# Side-chain chemistry at the interface of a minibinder and UPF0122 protein GX864_03605

The site considered here, on UPF0122 protein GX864_03605 from the Terrabacteria group, poses a mixed chemical problem. Aliphatic and aromatic side chains lie among acidic ones, next to a loop with exposed backbone groups. A binder has to cover the nonpolar surface without leaving the nearby polar groups short of partners.

Target sequence: MEEIILLNELYDYYGELLTEKQRFYFEKYYFENLTMQEIAEIESVSKNAVSKQLDTIVKKLKDYEDKLKLKNKKENIRKIINKLDQEVQEEIEKHL

Starting minibinder, 89 residues: SVMRFKEAYFQAIVEAIDEFEEEVKRAGKGDERGHEEARRRLQENVEREEERFRRLAAGDPRLEKAARTVKNMIEKALPETADEIIREN

Folding the sequences together gives this model.
Amino acid sequence: MEEIILLNELYDYYGELLTEKQRFYFEKYYFENLTMQEIAEIESVSKNAVSKQLDTIVKKLKDYEDKLKLKNKKENIRKIINKLDQEVQEEIEKHL
Amino acid sequence: SVMRFKEAYFQAIVEAIDEFEEEVKRAGKGDERGHEEARRRLQENVEREEERFRRLAAGDPRLEKAARTVKNMIEKALPETADEIIREN
């Protein structure tokens, strides 16, 4: 469960940095629940090739977060916002 | 926003899983009827959340797509998550 939640978040931040083909593989497998075999048939490649592509894509998404820290920064900003009084929180949330 | 909608949806499912884990712990190892009832309640709770978020998304195509995406991801991951919890408790 934690892995799919993480991958969804990373894809929201960094999916545009992937190639069109990489986005195709990721979305078919994770968002549309195609099996690796079904993707392999569509792309005319082996199941093992699909598995390696998906591993590469996941690694890329995690590497983008390691370098850019957009998820981490948003989480830290949320923690700071939560310490503020309610009126200030509501005003800040309008702009996020 | 679409991100906050997905966050709320995932959080609701995590809470259902936490309740399932507590039920499995209370039943204890070897209580197969208790584990089966916990699985049944987990499925019911997940289906209830799926319907709730489907209704919240109604009329907004971006949220409707987000709800379908989260539903699909949960359905794929939930069986293994439930199996792990039972194995470990």

All structures and binding outcomes below are computed predictions, and none comes from an experiment. The starting design faces the target with its first and third helices. Each candidate is compared with the template, meaning the best design up to that point, and every substitution is in the binder.

## 1. K76I

With K76I, the design is expected to be a weaker binder. In the template, Lys76 of helix 3 hydrogen-bonds to the backbone of target Tyr29 and lies against that residue and Asn33. The candidate cannot be placed reliably on the target, plausibly because isoleucine is shorter and has no side-chain donor.

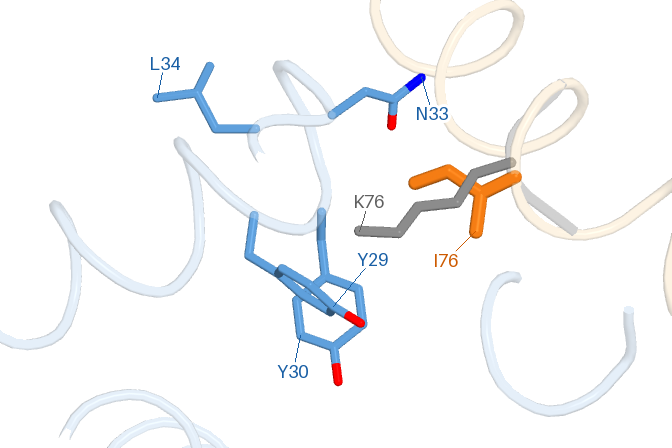
K76I laid onto the template's pose near target Tyr29 and Asn33, with the old side chain gray, the new one orange and target residues blue. The close-ups each come from a single predicted structure, whose polar contacts are dashed; some don't hold up in repeat predictions, and the text doesn't count them.

## 2. N72R

N72R is also expected to weaken binding. Binder Asn72, in helix 3, hydrogen-bonds to the backbone of target Phe31, while its own backbone bonds to target Asn33. No dependable pose emerges with arginine, which can donate hydrogen bonds but may be too long for so close an approach.

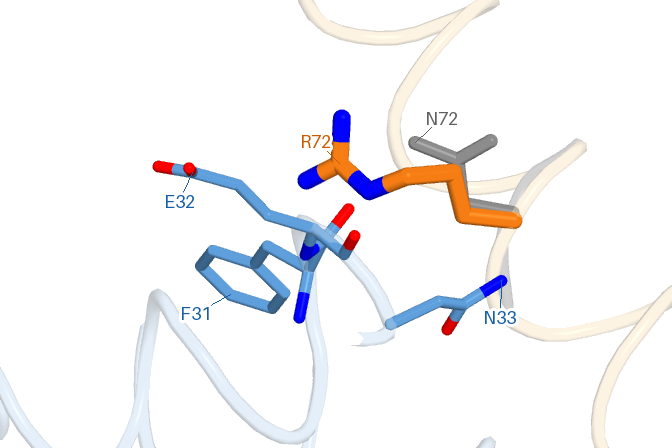
N72R overlaid on the template's pose beside target Phe31, Glu32 and Asn33.

## 3. K6M

The K6M candidate is expected to be a weaker binder. Lys6 in helix 1 touches and hydrogen-bonds to target Asn8, and forms a salt bridge with target Asp12. Methionine has similar length but lacks the charged amine, which probably explains why the predicted complex becomes uncertain.

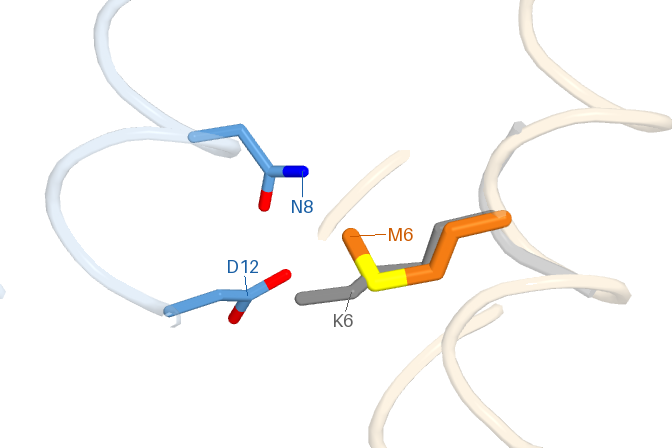
K6M on the template's pose, with target Asn8 and Asp12.

## 4. T69R/K76R

T69R/K76R is expected to give a stronger binder and becomes the template. Both positions lie in helix 3. Arg69 keeps the contact that threonine made with target Phe31 and adds a salt bridge to target Glu27. Arg76 still rests on target Tyr29 and Asn33, but its hydrogen bonds now extend from the backbone of Tyr29 to that of Asn33 and Leu34. A guanidinium group is well suited to bridging neighbouring carbonyls, although the gain cannot be assigned to either arginine alone.

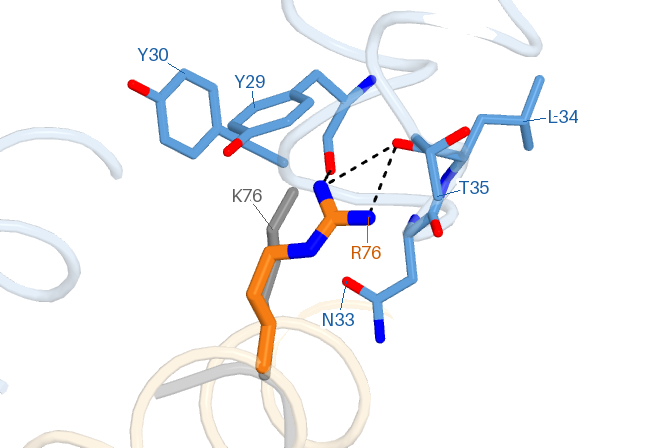
K76R with target Tyr29, Tyr30, Asn33, Leu34 and Thr35.

## 5. K29R

K29R leaves predicted binding essentially unchanged, and the template stands. Position 29 is in a binder loop, where neither lysine nor arginine makes a lasting contact with the target.

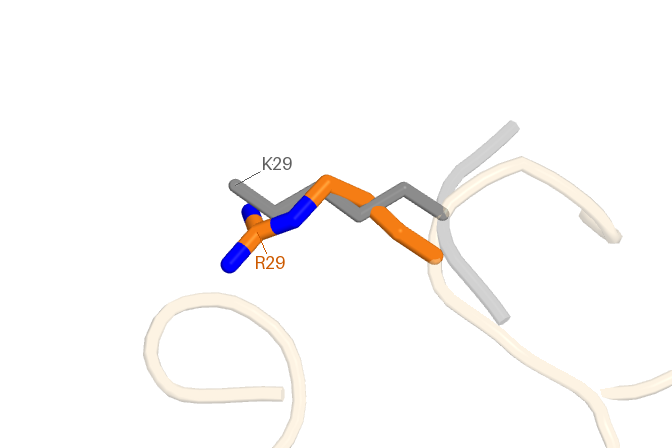
K29R, with no target residue near enough to be drawn.

## 6. M3R

The M3R candidate is expected to bind about as well as the template and is not adopted. Met3 in helix 1 lies against target Tyr13 and Lys74. Arginine keeps the tyrosine contact but brings a positive charge near that lysine, while binder Phe10 picks up a contact with target Ile4. These effects may cancel, or may simply be small.

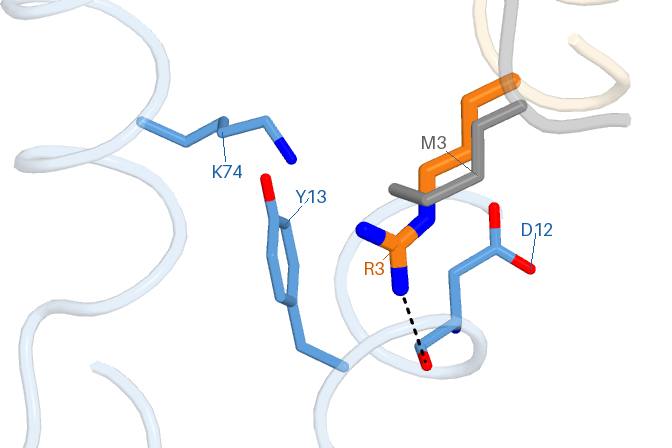
M3R among target Asp12, Tyr13 and Lys74.

## 7. F10V

A much weaker binder is expected from F10V. The ring of Phe10, in helix 1, covers target Ile5 and Asn8, and the valine candidate has no credible pose. Valine is still hydrophobic, so the likely problem is that it is too small to reach and fill this space.

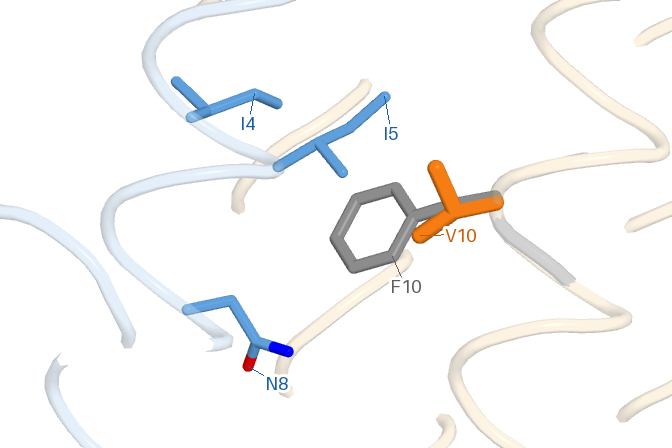
F10V superimposed on the template's pose at target Ile4, Ile5 and Asn8.

## 8. K6F/R69F/E75D

K6F/R69F/E75D is expected to be a far weaker binder. The phenylalanines remove the charges that pair binder Lys6 with target Asp12 and binder Arg69 with target Glu27, whereas Glu75 in helix 3 only grazes target Asn33. No reliable complex is obtained. The lost salt bridges are a reasonable explanation, but the three substitutions are not tested separately.

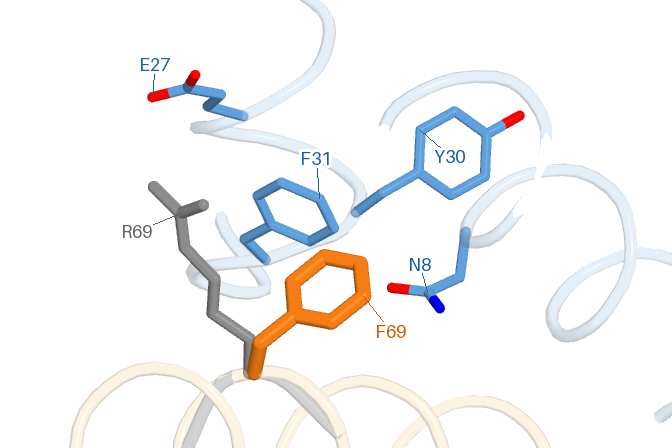
R69F on the template's pose, near target Glu27, Tyr30 and Phe31.

## 9. R76W

R76W sharply lowers the expected binding strength. Binder Arg76 hydrogen-bonds to the backbone of target Tyr29, Asn33 and Leu34, and with tryptophan the pose is uncertain. The rigid indole has only one donor and probably cannot follow the loop as arginine does.

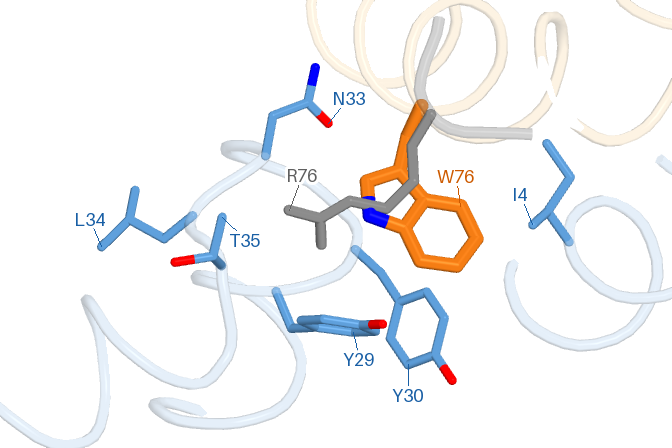
R76W beside target Tyr29, Tyr30, Asn33 and Leu34.

## 10. N72D

The design carrying N72D is expected to be a much weaker binder. Aspartate nearly matches asparagine in shape, yet no trustworthy pose is found. It cannot donate a side-chain hydrogen bond to the backbone of target Phe31, and it brings negative charge near target Glu32. Taken with N72R, this suggests that the position needs a compact donor.

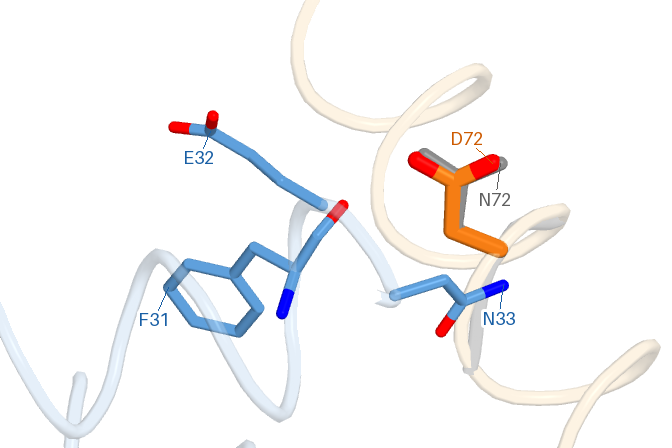
N72D laid over the template's pose at target Phe31, Glu32 and Asn33.

## 11. T81D/I86E

For T81D/I86E, a far weaker binder is expected. In helix 3 of the template, Thr81 hydrogen-bonds to the backbone of target Met1, and Ile86 has no persistent target contact. The candidate adds two acidic groups and cannot be docked with confidence. This comparison alone does not show which is responsible.

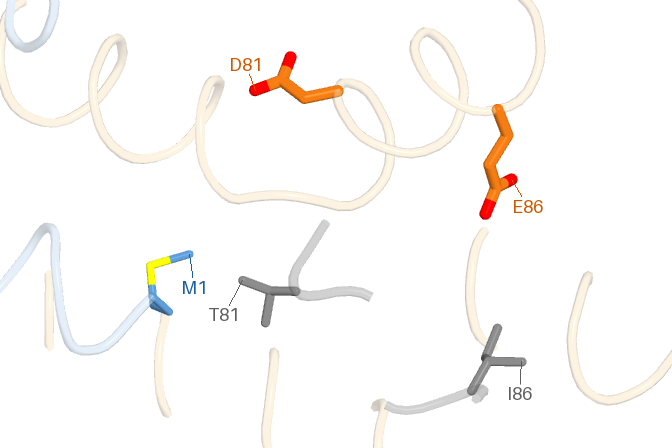
I86E and T81D on the template's pose, with target Met1.

## 12. R69Y/I74F

R69Y/I74F is likewise expected to bind much more weakly. Binder Arg69 pairs with target Glu27 and leans on Phe31, while Ile74 in helix 3 touches target Met1. With both replaced by aromatic residues, the placement is unreliable. Tyrosine cannot supply the salt bridge and phenylalanine may crowd the interface, so either could contribute.

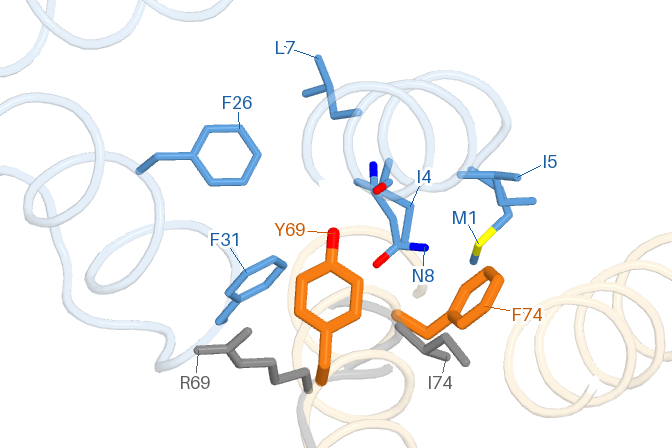
R69Y and I74F overlaid on the template's pose, with target Met1, Ile4, Asn8 and Phe31.

## 13. T81D

On its own, T81D is expected to make a much stronger binder, and it becomes the template. Asp81 retains the hydrogen bond to the backbone of target Met1 and also nestles against that residue. Elsewhere, binder Phe10 gains contact with target Ile4, and binder Asn72 with target Phe31. Since Met1 begins the modelled chain, the carboxylate may be attracted to its free amino group.

The result also implicates I86E in the predicted loss of candidate 11. Target contacts do not explain that effect, but Ile86 may support the binder's own fold.

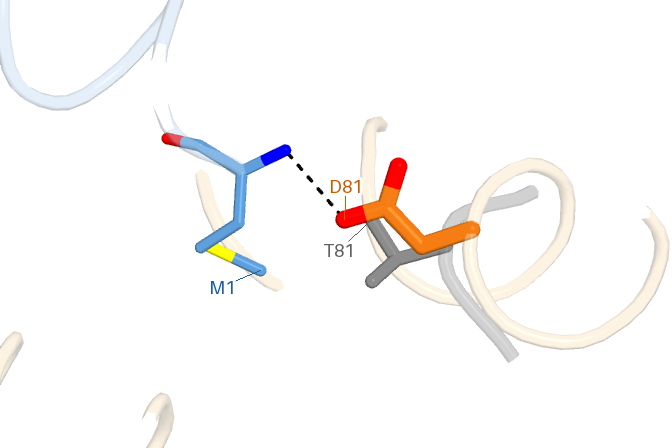
T81D next to target Met1.

## 14. R4W/I13F

Predicted binding falls steeply with R4W/I13F, both in helix 1. Trp4 removes a positive charge from near target Arg78 and contacts target Leu96. Phe13 sits against target Met1, which Ile13 only brushed, but binder Ile74 loses its contact with that methionine. The larger ring may disturb the packing there, though the contacts do not account for so large a drop or single out either substitution.

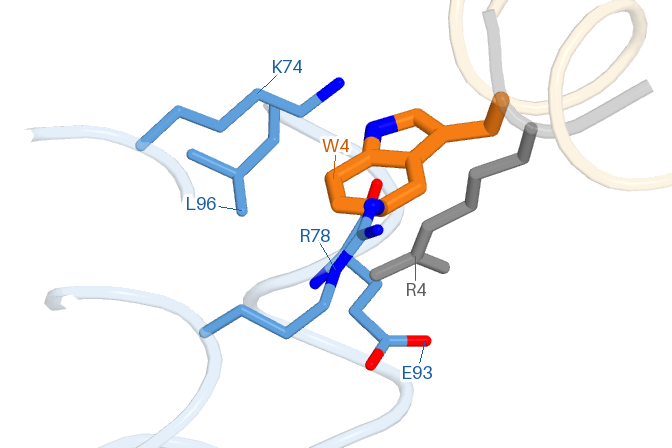
R4W with target Lys74, Arg78, Glu93 and Leu96.

## 15. I17S/A27I/E80K

I17S/A27I/E80K is expected to be a stronger binder and takes over as the template. In helix 1, Ser17 gives up the contact that isoleucine made with target Met1, and binder Ile13 now settles against that residue. Binder positions 27 (helix 1) and 80 (helix 3) have no stable target contact before or after. Repacking around Met1 or a better charge match to the acidic target could help, but the contacts leave the cause open.

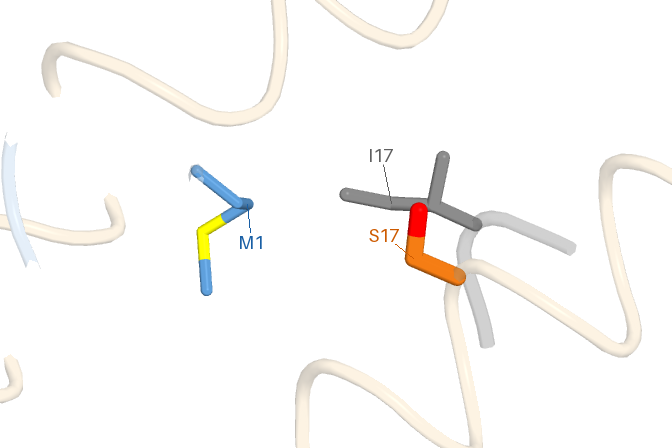
I17S near target Met1.

## 16. K6L/I13N/R76S

A considerably weaker binder is expected from K6L/I13N/R76S. Leucine lacks the amine with which Lys6 engages target Asn8 and Asp12, and asparagine makes a nonpolar neighbour of target Met1 polar. Serine is probably too short to replace the bonds from Arg76 to the target backbone. No convincing pose remains, and the loss cannot be divided among the three.

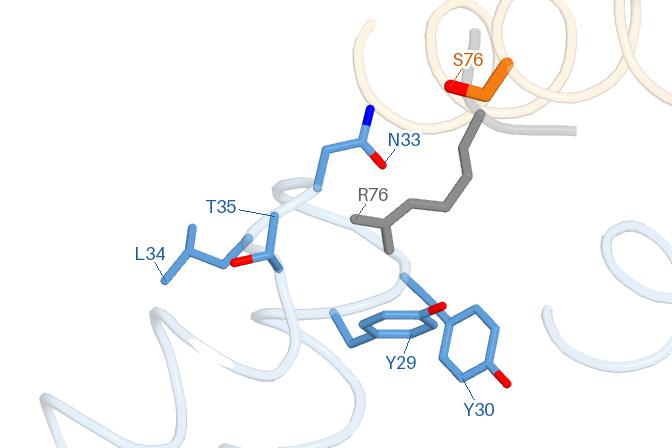
R76S on the template's pose, with target Tyr29, Asn33 and Leu34.

## 17. R69K/A77Y/L78H

The R69K/A77Y/L78H candidate, altered only in helix 3, is expected to be a far weaker binder. Lys69 keeps the charge that faces target Glu27. However, tyrosine replaces the small Ala77 that abuts target Ile4, and histidine replaces Leu78 beside target Met1. The complex is no longer predicted reliably. Crowding at position 77 is plausible, but no candidate isolates it.

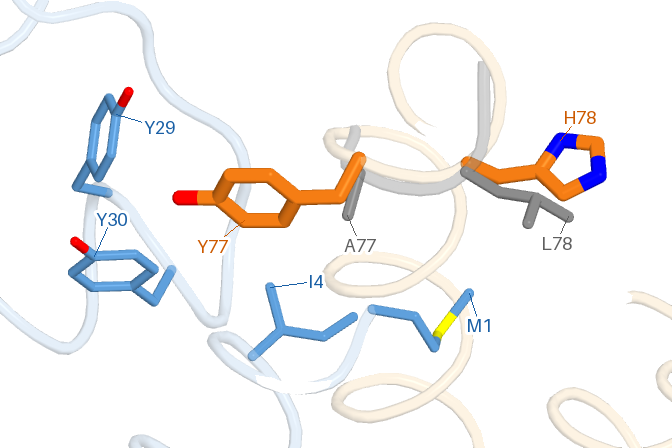
A77Y and L78H with target Met1, Ile4, Tyr29 and Tyr30.

## 18. L78Y

L78Y is expected to yield a weaker binder. Leu78 fits against target Met1, whereas tyrosine scarcely reaches it, and a new hydrogen bond from binder Arg76 to target Asn33 does not appear to compensate. An aliphatic side chain seems to suit the methionine better than this ring.

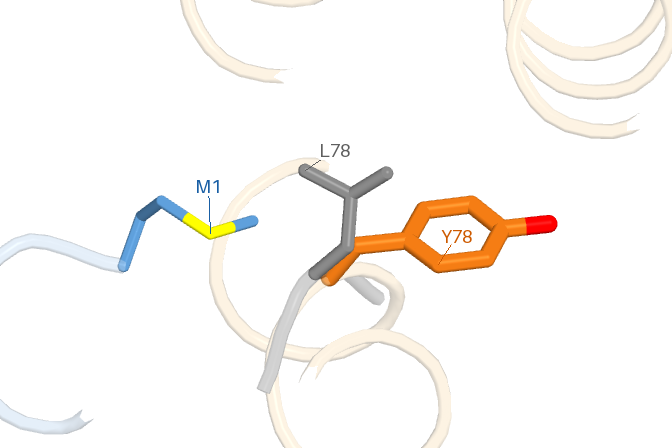
L78Y beside target Met1.

## 19. R76N

With R76N, a weaker binder is again expected. Asn76 makes only glancing contact with target Asn33, losing both arginine's backbone hydrogen bonds and its packing on target Tyr29. Binder Ile74 also parts from target Met1. Asparagine is a donor, so its shortcoming is probably reach, charge or both.

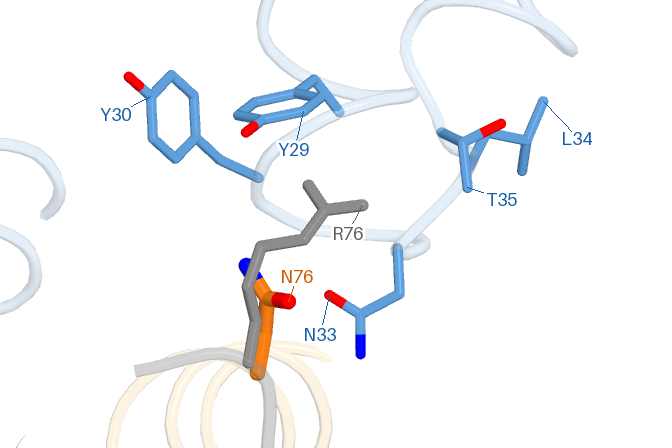
R76N with target Tyr29, Asn33, Leu34 and Thr35.

## What the target asks of a binder

Candidate 15 is the best design overall, carrying I17S/A27I/T69R/K76R/E80K/T81D. Its interface is predicted with confidence, and it is expected to be a much stronger binder than the starting design.

Final sequence: SVMRFKEAYFQAIVEASDEFEEEVKRIGKGDERGHEEARRRLQENVEREEERFRRLAAGDPRLEKAARRVKNMIERALPKDADEIIREN

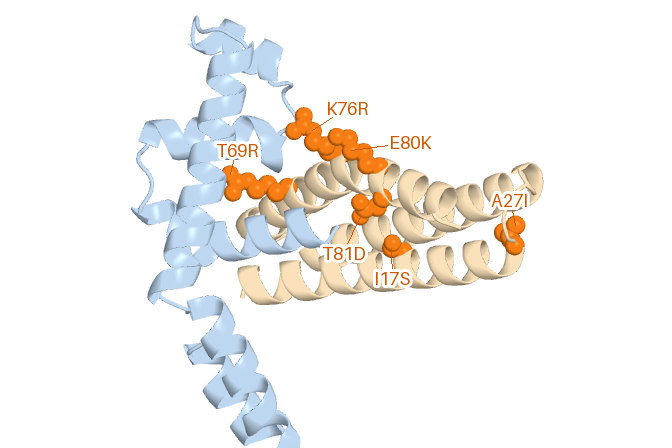
The final complex, with the target pale blue, the binder pale orange and side chains that differ from the start as orange spheres.

The predictions favor a nonpolar centre held in place by specific polar groups. At the centre, the large ring of binder Phe10 covers target Ile4, Ile5 and Asn8. Binder Met73, which is never varied, contacts target Ile4, Asn8, Tyr30 and Phe31, and the small Ala77 adjoins target Ile4. The binder's aliphatic Ile13, Ile74 and Leu78 surround target Met1, whose backbone is best met by aspartate at binder position 81.

At the edges, the favored binder has a long, positively charged donor at position 76, preferably arginine, for the backbone of target Tyr29, Asn33 and Leu34. It has a compact amide at position 72 for the backbone of target Phe31, and lysine at position 6 for target Asn8 and Asp12. Arg69 pairs with target Glu27, although its contribution is never isolated. The conservative or peripheral substitutions at binder positions 29 and 3 make little difference.

The predictions argue against shrinking binder Phe10, replacing Lys6 or Arg76 with uncharged residues, and putting arginine or aspartate at position 72. They also disfavor glutamate at position 86, despite its lack of target contact. Added aromatic bulk is a poor prospect here, since every candidate that introduces it is expected to be a weaker binder.